Notebook: reworking a nanobody against a bacterial TNase-like domain protein

The target is a TNase-like domain-containing protein from Bacteria, and the binder is a nanobody. Residues are numbered sequentially along each chain as shown, not by an antibody scheme.

Target sequence: MGMGRLIAGVIAGIATAMPASAEQPCTGTPVQGGTVAAVQDGRTLTLADGREVRLAGIEAPADGDVLRTLVEGQPLRLTGTGEDRYGRLVAYVFRSADTEPVQLALLAAGQARVSARIGAKSCADALLAAELGARKAGLGRWADPNFAPLSSQNLTMISAARGHFALIQGRVLSVRESGATIYVNFGRRWTRDFSVIIPKRARGSFAAAGIDIKTLEHRRIRVRGIVEQRSGPIVQAIAPEQIELID
Starting binder sequence: QVQLQESGGGLVQTGGSLRLSCKASGRTLSTYIVAWSRQAPGKQREFVASIGPSGGSTYYSGSVKGRFTVSRDNAKETVYLQMNDLKPEDSAVYYCAALRILRIGGLRSVDFYWGRGTQVTVSS

Predicted starting complex, target first:
Amino acid sequence: MGMGRLIAGVIAGIATAMPASAEQPCTGTPVQGGTVAAVQDGRTLTLADGREVRLAGIEAPADGDVLRTLVEGQPLRLTGTGEDRYGRLVAYVFRSADTEPVQLALLAAGQARVSARIGAKSCADALLAAELGARKAGLGRWADPNFAPLSSQNLTMISAARGHFALIQGRVLSVRESGATIYVNFGRRWTRDFSVIIPKRARGSFAAAGIDIKTLEHRRIRVRGIVEQRSGPIVQAIAPEQIELID
Amino acid sequence: QVQLQESGGGLVQTGGSLRLSCKASGRTLSTYIVAWSRQAPGKQREFVASIGPSGGSTYYSGSVKGRFTVSRDNAKETVYLQMNDLKPEDSAVYYCAALRILRIGGLRSVDFYWGRGTQVTVSS
């Protein structure tokens, strides 16, 4: 492979290395486990007792073959983060001997992306690191251009992703506040170009993570979330884990 | 800059064993997750195993679980991949990578390095 080294990015300011402080990330509240009856898609399964489980913390394609291979034929341990609006348990899923959730397996293999909303913040770094490793190595689905990050300038691909989860990356042109919204603009044409929007009420969660949103200006970032249309295409960011700095 | 060097590859018969090493120079590995991946000719690179900085968080692909063991010796700045019960389908170039999440102004950023790889060939 010709990609022997990743050039360390230009680091502005003081870099703080993230210690491996979470020995068992994504542990949540224990919930009654069970064995698998069916795998419906890449993040959804049904237990033998009839409970439906959606894997917390990830977005995955419809093909459930890899998930099925990971979980079939063994009892599962669950830690719950609640239920979705359909009554499915939203949970981290563990094979009986494992200390890591199967979500990490899927991410490390390039079969999932970290979702915009991660229920347990202690687990956000572990999930994002597993995703990063797979993405940088081109594993699994990362070879698919519809799975990989889209350029903020590729308005055709962004438009095709409307209503769906995407990763979008590029250089921020400007950060502006208007009304109750902070606009992180990637171009000058607000009715055409891509923006990340951040509600002002979310500023506190970014500040608690040490992020001054204004400092995104002129930085290269990657954002994750559902693509929506306002004046132009947008992703709404309400949590710090939705935004990564790119070198 | 961290530089990673894999070693320990070679030719082995089916059912045999090899131990790969991933050694860092320039900086310590103690704060990094270290991951092994592999690529056979004409195939997409695939995940093999990973180990957290403390050595307690290990993780394996389904194709190698039970046969491969990843471990680390932080005093020697080295991560190992013990490969037992080798099969022809394990033949590949094996790569190690070191990765961690950094915070720059509160924003998550990436610190990621990988080596040149070491060839493993399992003959039938």

Every structure and every binding outcome here is computed by a structure prediction model; none of it has been measured in an assay.

The site on the target is mostly helical. Small and greasy residues (Leu104, Ala105, Ala108, Leu128, Ala129, Leu132) lie among charged ones (Lys121, Asp125, Lys136). Beside them run a strand, Ile243 to Leu245, and loops holding Glu23, Arg95, Glu100 and Ile211. The starting binder leans on its long CDR3: Leu99 and Ile101 pack on target Ala129, Leu107 on Ile211, Leu216 and Leu245, and Arg103 and Arg108 both form salt bridges with Asp125. In the framework, the Gln44 side chain hydrogen-bonds to the backbone of Gly138 and Gly140, Arg45 packs on Leu139, and Phe47 packs on Ala108. Each round below makes its mutations in the current lead, and they are carried forward only if the result replaces that lead.

Round 1 takes leucine 107 to tyrosine and aspartate 111 to glutamate, both in CDR3. Leu107 sits in the greasy pocket of Ile211, Leu216 and Leu245; Asp111 has no steady contact. The variant with both mutations shows much reduced predicted binding to the target, and the starting design stays the lead. Tyr107 keeps all three packing partners and adds hydrogen bonds to Thr215 and to the backbone of Asp212. However, the pose shifts, and Ser109 loses Leu245 while Trp114 loses Lys136. The local gains don't explain the drop; the shift may.

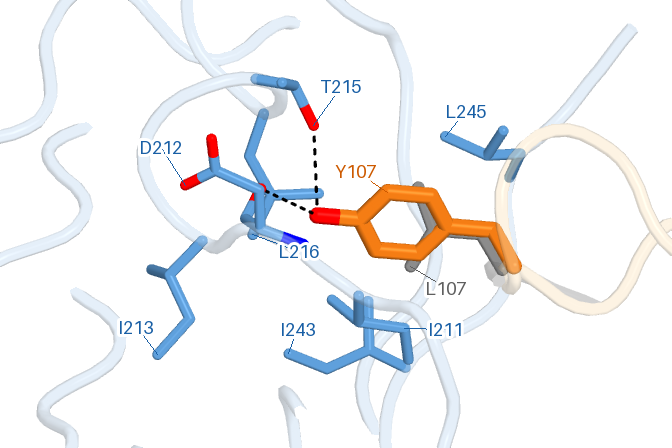
Leucine 107 to tyrosine (old side chain gray, new one orange) near target residues Ile211, Asp212, Thr215, Leu216 and Leu245 (blue). Each close-up shows one of several predicted models, with close polar atoms joined by dashes; only those that persist from model to model count as bonds in the text.

Round 2 takes isoleucine 104 to leucine and arginine 108 to glutamine. Ile104 packs on target Leu245. Arg108 pairs with Asp125, packs on Leu128 and Glu241, and shares a backbone-to-backbone hydrogen bond with Leu245. Binder with leucine 104 and glutamine 108: a much weaker predicted hit than the current lead, which stands. The model settles on no pose it trusts, so new contacts can't be read. A likely factor is the lost positive charge, since glutamine can't form a salt bridge with Asp125.

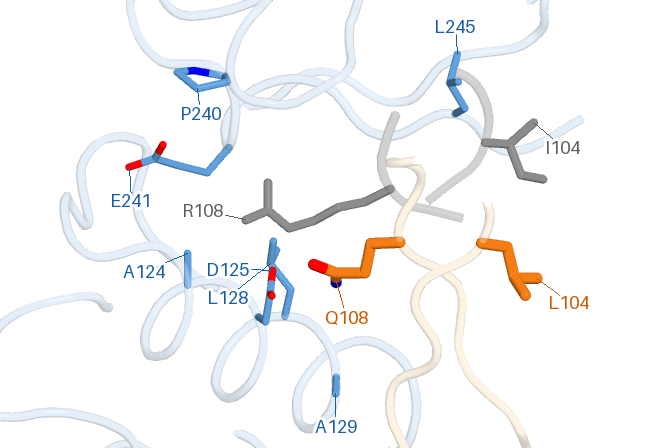
Arginine 108 to glutamine and isoleucine 104 to leucine, with target residues Asp125, Leu128, Glu241 and Leu245.

Round 3 takes leucine 99 to tyrosine and glycine 106 to aspartate. Leu99 packs on target Ala129, and Gly106 just grazes Ala209, Gly210 and Ile211. So, the tyrosine 99 and aspartate 106 variant versus the current lead: the variant is predicted to bind far weaker, and the lead is kept. Again the model is unsure where the binder sits. Both new side chains are larger than the old ones, so crowding is a reasonable suspicion, though the round can't say at which position.

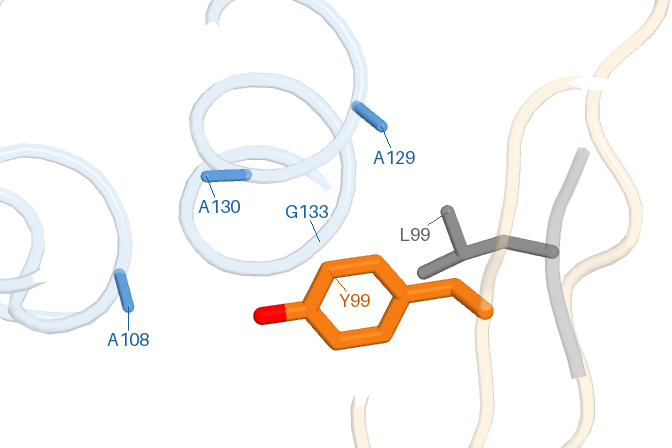
Leucine 99 to tyrosine, with target residues Ala108, Ala129, Ala130 and Gly133.

Round 4 takes serine 50 to glycine, in CDR2, and tries leucine 107 to tyrosine again. Ser50 has no steady contact; Leu107 still fills the pocket of Ile211, Leu216 and Leu245. The pair, when placed in the current lead, favorably shifts predicted binding to the target, and becomes the new lead. Tyr107 now packs on Ile243 as well. The pose moves: Ser57 gains packing on Glu100 and Leu99 on Gly133, while Tyr59 loses Ala105 and both Ile104 and Ser109 lose Leu245. A broad aromatic ring plausibly suits this greasy pocket, but the same tyrosine fared badly in round 1, so its surroundings matter.

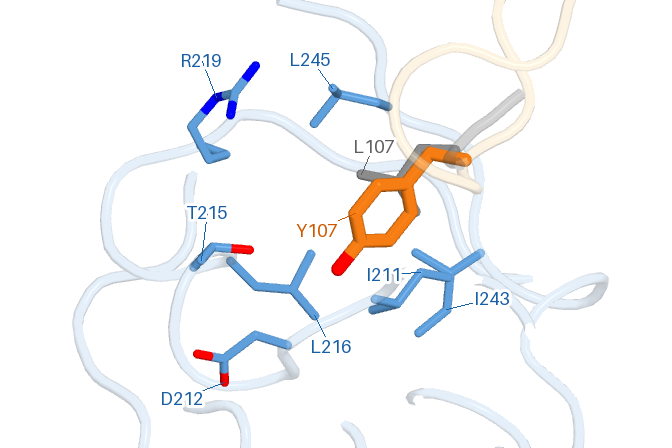
Leucine 107 to tyrosine in the round 4 pose, with target residues Ile211, Thr215, Leu216, Ile243 and Leu245.

Round 5 takes isoleucine 101 to valine and tyrosine 107 to threonine. Ile101 packs on target Asp125, Leu128 and Ala129, and Tyr107 covers Ile211, Leu216, Ile243 and Leu245. The variant with valine 101 and threonine 107 shows much reduced predicted binding, and the lead stays. No trustworthy pose comes back. Both mutations trim side chains that fill greasy surface, so lost packing is the likely reason, with the share of each unknown.

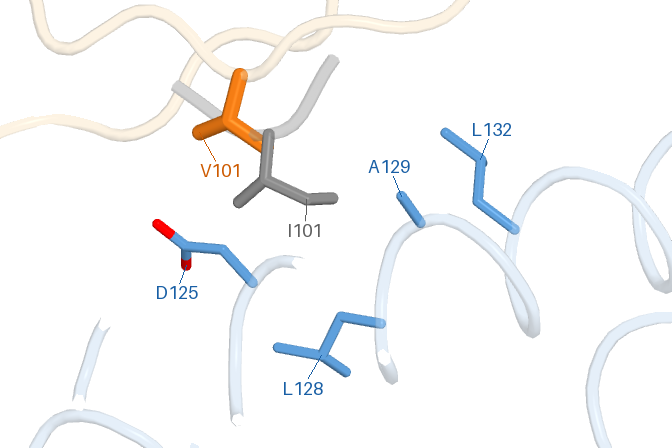
Isoleucine 101 to valine, the variant laid onto the earlier design's pose, with target residues Asp125, Leu128, Ala129 and Leu132.

Round 6 takes tyrosine 32 to phenylalanine and isoleucine 33 to arginine, both in CDR1, with aspartate 111 to glutamate. Tyr32 has no steady contact, Ile33 only brushes Ala126 and Ala129, and Asp111 brushes Leu132. Binder with phenylalanine 32, arginine 33 and glutamate 111: a stronger predicted hit than the current lead, whose place it takes. Arg33 now packs on Ala129, and the Ser109 side chain hydrogen-bonds to the backbone of Leu245. The other two positions hardly change. These modest gains fit the result, but nothing separates the three mutations.

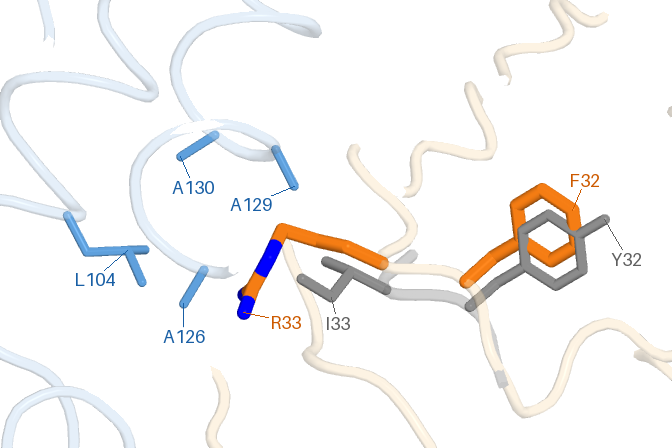
Isoleucine 33 to arginine and tyrosine 32 to phenylalanine, with target residues Leu104, Ala126, Ala129 and Ala130.

Round 7 takes arginine 108 to proline and serine 109 to isoleucine. Arg108 packs on Leu128 and Glu241, hydrogen-bonds through its side chain to the backbone of Glu241, and keeps its backbone link to Leu245. Ser109 holds the backbone of Leu245. So, the proline 108 and isoleucine 109 variant versus the current lead: the variant is predicted to bind far weaker, and the lead remains. Pro108 keeps the backbone link but packs only on Glu244; Ile109 packs on Leu245 without the hydrogen bond. The likely cost is the arginine's contact with Glu241, an acidic residue that suits a positive charge.

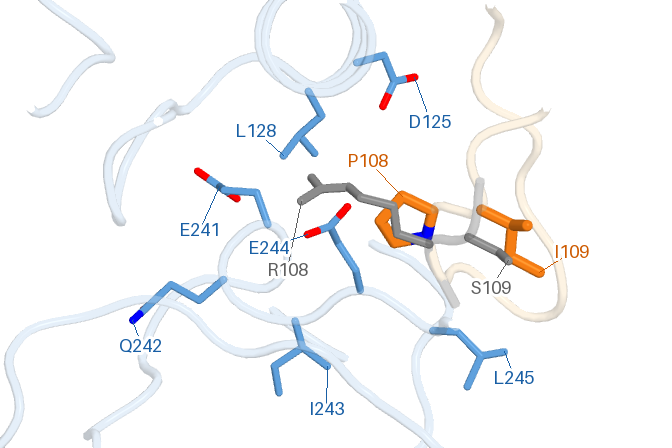
Arginine 108 to proline and serine 109 to isoleucine, with target residues Leu128, Glu241, Glu244 and Leu245.

Round 8 takes arginine 33 to tyrosine, tyrosine 107 to glutamine and arginine 108 to leucine. Arg33 packs on Ala129, Tyr107 on Ile211, Leu216 and Leu245, and Arg108 on Leu128 and Glu241. The trio, when placed in the current lead, unfavorably shifts predicted binding by a wide margin, and isn't kept. The prediction gives no dependable placement. Two positive charges and an aromatic ring go at once, which probably removes too much, but no single mutation can be blamed.

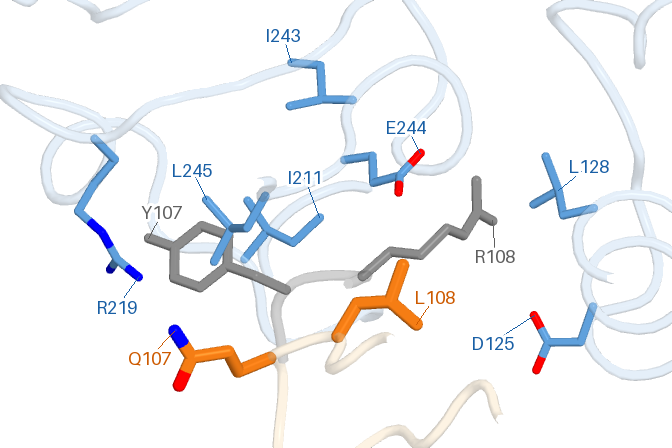
Arginine 108 to leucine and tyrosine 107 to glutamine, the variant laid onto the earlier design's pose, with target residues Leu128, Ile211, Glu244 and Leu245.

Round 9 takes glycine 55 to threonine, in CDR2, and glycine 106 to serine. Gly55 has no steady contact, and Gly106 lies lightly against Ala209 and Ile211. The variant with threonine 55 and serine 106 shows much reduced predicted binding, so the lead holds. Ser106 touches Ala209 and Gly210 only lightly, and Thr55 finds nothing. The pose shifts: Arg33 loses Ala129, Leu99 loses Gly133, and Tyr59 trades Leu104 for Ala105. Added bulk in place of glycine may cause the shift, at either position.

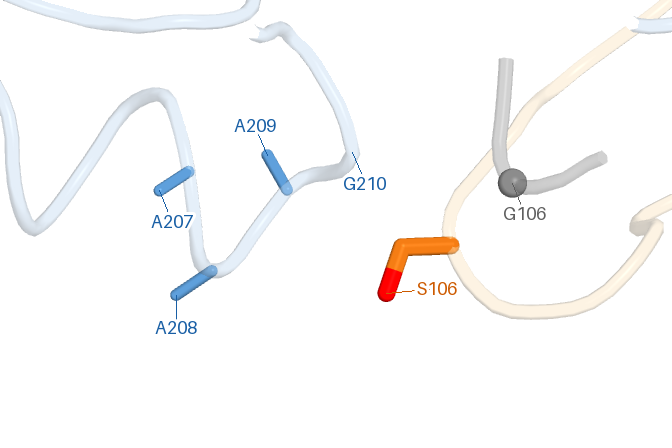
Glycine 106 to serine, the old binder laid onto the new pose, with target residues Ala207, Ala208, Ala209 and Gly210.

Round 10 takes arginine 33 to leucine and arginine 108 to proline. Arg33 packs on Ala129; Arg108 has the same Leu128, Glu241 and Leu245 contacts as before. Binder with leucine 33 and proline 108: a much weaker predicted hit than the current lead, which continues. Leu33 still packs on Ala129. Pro108 packs on Leu128, Ile243 and Glu244 and keeps the backbone link to Leu245, but Glu241 is lost, as in round 7. Losing the charged partner of Glu241 is again the likeliest reason.

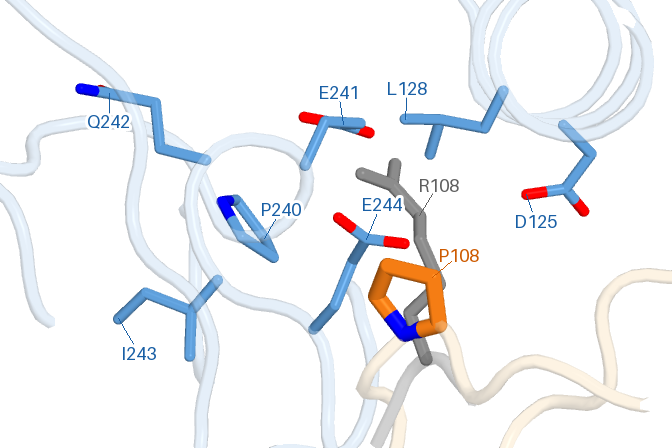
Arginine 108 to proline, with target residues Leu128, Glu241, Ile243 and Glu244.

Round 11 takes serine 54 to threonine, leucine 99 to isoleucine and glycine 106 to aspartate. Ser54 brushes Ser21 and Ala22, Leu99 packs on Leu132 and Gly133, and Gly106 skims Ala209 and Ile211. So, the threonine 54, isoleucine 99 and aspartate 106 variant versus the current lead: the variant is predicted to bind far weaker, and the lead is unchanged. Asp106 does gain a salt bridge with Lys121, and Ile99 packs on Ala129 and Gly133. But Arg108 loses Glu241, and Ser109 loses its hydrogen bond to Leu245. One new charge pair apparently doesn't repay those losses.

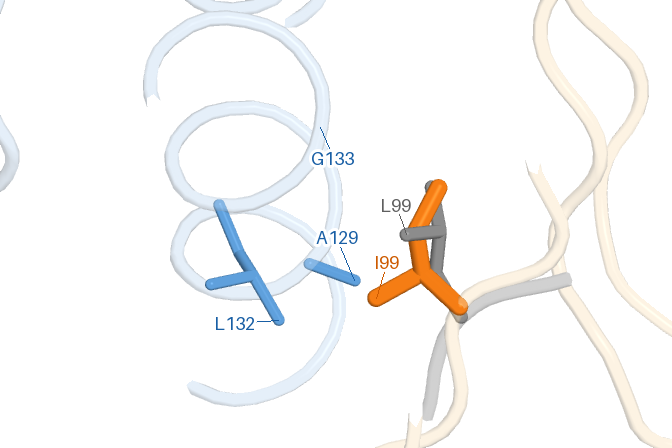
Leucine 99 to isoleucine, with target residues Ala129, Leu132 and Gly133.

Round 12 takes glycine 55 to asparagine, leucine 99 to glutamate and tyrosine 107 to serine. Gly55 touches nothing steadily, Leu99 packs on Leu132 and Gly133, and Tyr107 fills its usual pocket. The three together, when placed in the current lead, unfavorably shift predicted binding, and strongly; the lead stays. The model can't place this binder with confidence. Serine is too small to replace the tyrosine's packing, which is one likely cause among three changes.

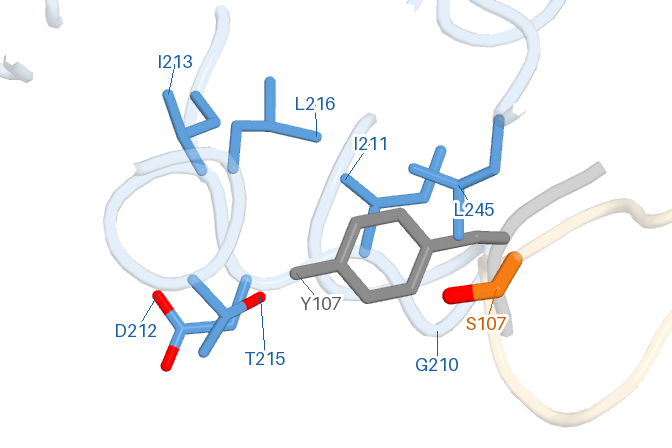
Tyrosine 107 to serine, the variant laid onto the earlier design's pose, with target residues Ile211, Asp212, Thr215, Leu216 and Leu245.

Round 13 takes tyrosine 107 to lysine and glutamate 111 to alanine. Tyr107 packs on Ile211, Leu216 and Leu245, and Glu111 only brushes Leu132. The variant with lysine 107 and alanine 111 shows much reduced predicted binding, and the lead survives. Neither new residue finds a steady contact. The pose shifts, with Tyr59 moving onto Arg95 and Ala105 and Arg33 leaving Ala129. A charged lysine is a poor match for a greasy pocket, which probably matters most here.

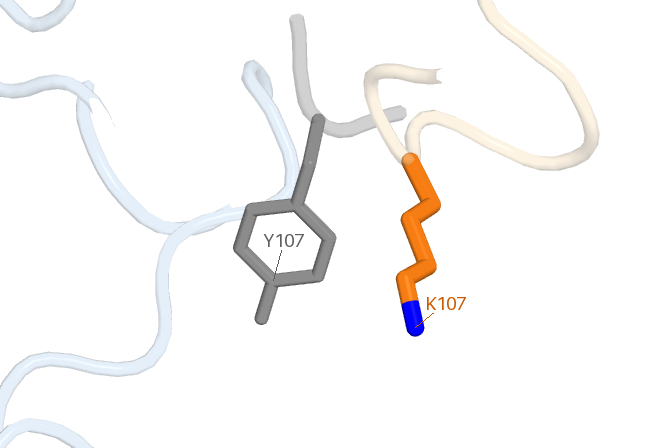
Tyrosine 107 to lysine, the old binder laid onto the new pose; no target residue is close enough to be drawn.

Round 14 takes tyrosine 59 to asparagine, in CDR2, and leucine 99 to asparagine. Tyr59 packs on Glu100, Leu104 and Ala108; Leu99 packs on Leu132 and Gly133. Binder with asparagine at 59 and 99: a stronger predicted hit than the current lead, and so the new lead. Asn59 makes only light contact with its old neighbors, and Asn99 keeps Leu132 alone. Elsewhere, Arg33 adds packing on Ala130 and Ser54 gains a hydrogen bond to Glu23. Direct contacts at the two positions shrink, so they don't explain the gain.

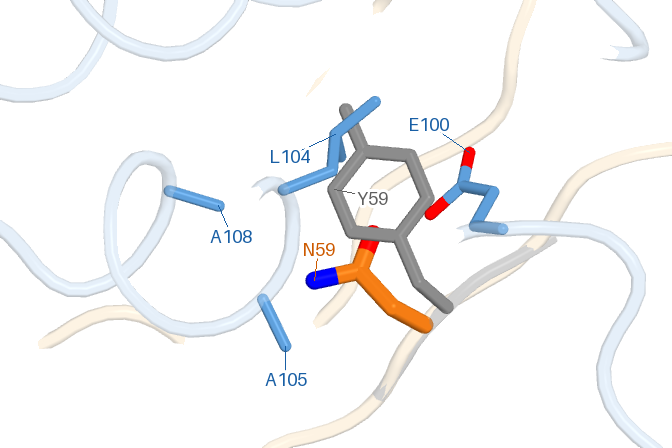
Tyrosine 59 to asparagine, with target residues Glu100, Leu104, Ala105 and Ala108.

Round 15 takes arginine 33 to lysine, serine 54 to glycine and glycine 106 to serine. Arg33 now forms a salt bridge with Glu100 and packs on Ala129 and Ala130. Ser54 hydrogen-bonds to Glu23 through both side chain and backbone, and Gly106 lightly meets Ala209, Gly210 and Ile211. So, the lysine 33, glycine 54 and serine 106 variant versus the current lead: the variant is predicted to bind weaker, and the lead is retained. The binder lands in a different pose, with Lys33 near the like charge of Arg95 and the other two without steady contacts. Losing the Glu100 and Glu23 contacts fits the drop.

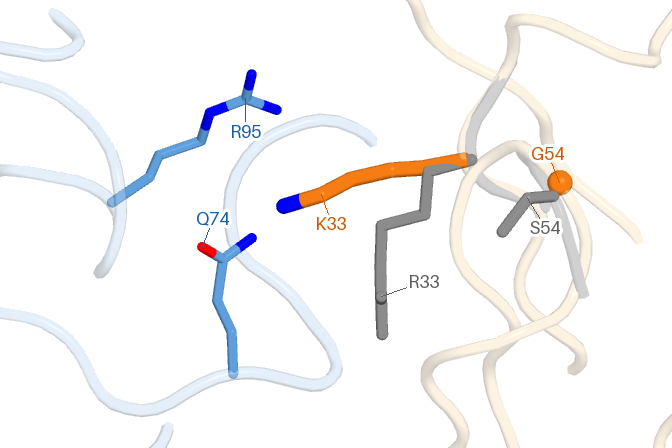
Arginine 33 to lysine and serine 54 to glycine, the old binder laid onto the new pose, with target residues Gln74 and Arg95.

Round 16 takes serine 54 to histidine and glycine 56 to histidine. Ser54 holds Glu23 as before, and the backbone of Gly56 hydrogen-bonds to Thr99. The pair, when placed in the current lead, leaves predicted binding about where it was, so the lead isn't replaced. His54 packs on Glu23 without the hydrogen bonds; His56 also packs on Glu23 and keeps the backbone bond to Thr99. The added packing may offset the lost bonds.

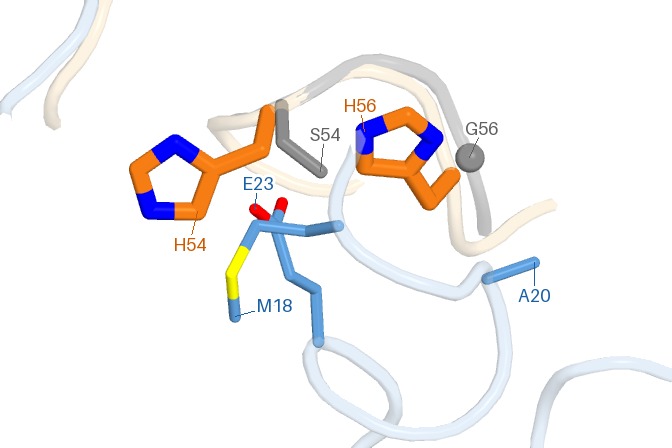
Glycine 56 to histidine and serine 54 to histidine, with target residues Met18, Ala20 and Glu23.

Round 17 takes serine 54 to aspartate and glycine 55 to alanine. Ser54 bonds to Glu23, and Gly55 brushes it. The variant with aspartate 54 and alanine 55 shows reduced predicted binding, and the lead is kept. Neither residue keeps a steady contact; Gly56 loses Thr99, Arg108 loses its bond to the Glu241 backbone, and Val110 loses Glu244. Aspartate beside Glu23 puts two negative charges together, a likely reason for the loss.

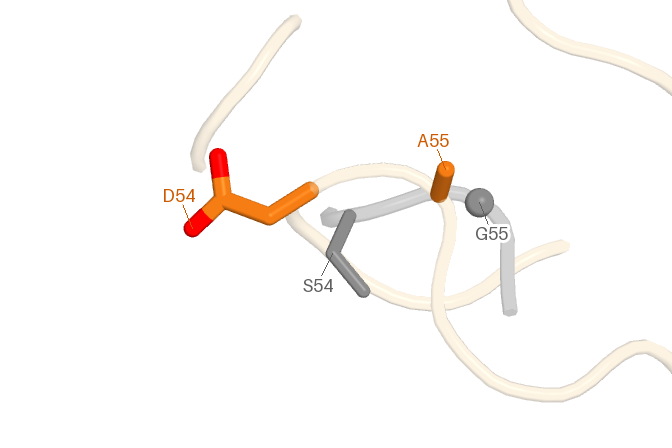
Serine 54 to aspartate and glycine 55 to alanine, the old binder laid onto the new pose; no target residue is close enough to be drawn.

The lead from round 14 is therefore the best design overall, with a large predicted improvement over the start. It carries phenylalanine 32, arginine 33, glycine 50, asparagine 59, asparagine 99, tyrosine 107 and glutamate 111.

Final binder sequence: QVQLQESGGGLVQTGGSLRLSCKASGRTLSTFRVAWSRQAPGKQREFVAGIGPSGGSTNYSGSVKGRFTVSRDNAKETVYLQMNDLKPEDSAVYYCAANRILRIGGYRSVEFYWGRGTQVTVSS

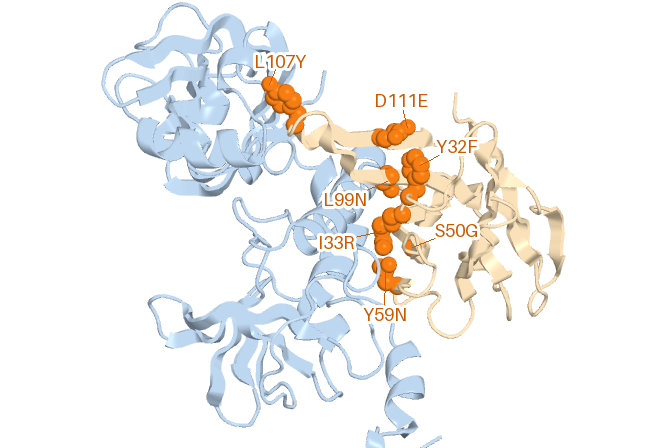
The whole final complex, target pale blue and binder pale orange, with the side chains that differ from the start as orange spheres.

What does this target want from a binder? The predictions favor a large aromatic at 107, where tyrosine packs on Ile211, Leu216 and Leu245. Threonine, glutamine, serine and lysine all fared much worse there, though always alongside other mutations. They favor arginine at 108, next to Glu241: glutamine, leucine and proline each came with a large predicted loss, again never alone. Ile101 packs well on Leu128 and Ala129, and its one trimmed version did poorly in company. At 33, arginine can reach Glu100 while packing on Ala129 and Ala130; tyrosine, leucine and lysine all appeared in weaker variants.

At 54, a small polar serine that bonds to Glu23 looks good, histidine looks about equal, and a negative charge is best avoided. Gly106 sits close to Ala209 and Gly210, and every variant with serine or aspartate there lost ground, so glycine is the safer choice. Position 99 tolerates asparagine, while tyrosine, isoleucine and glutamate appeared only in losing combinations. The framework contacts of Gln44, Arg45 and Phe47 persist from start to finish and were never tested, so keeping them is prudent rather than proven. The broad lesson is to fill the greasy pocket, set positive charge against the target's acidic residues, and be wary of a new contact that comes with a shifted pose.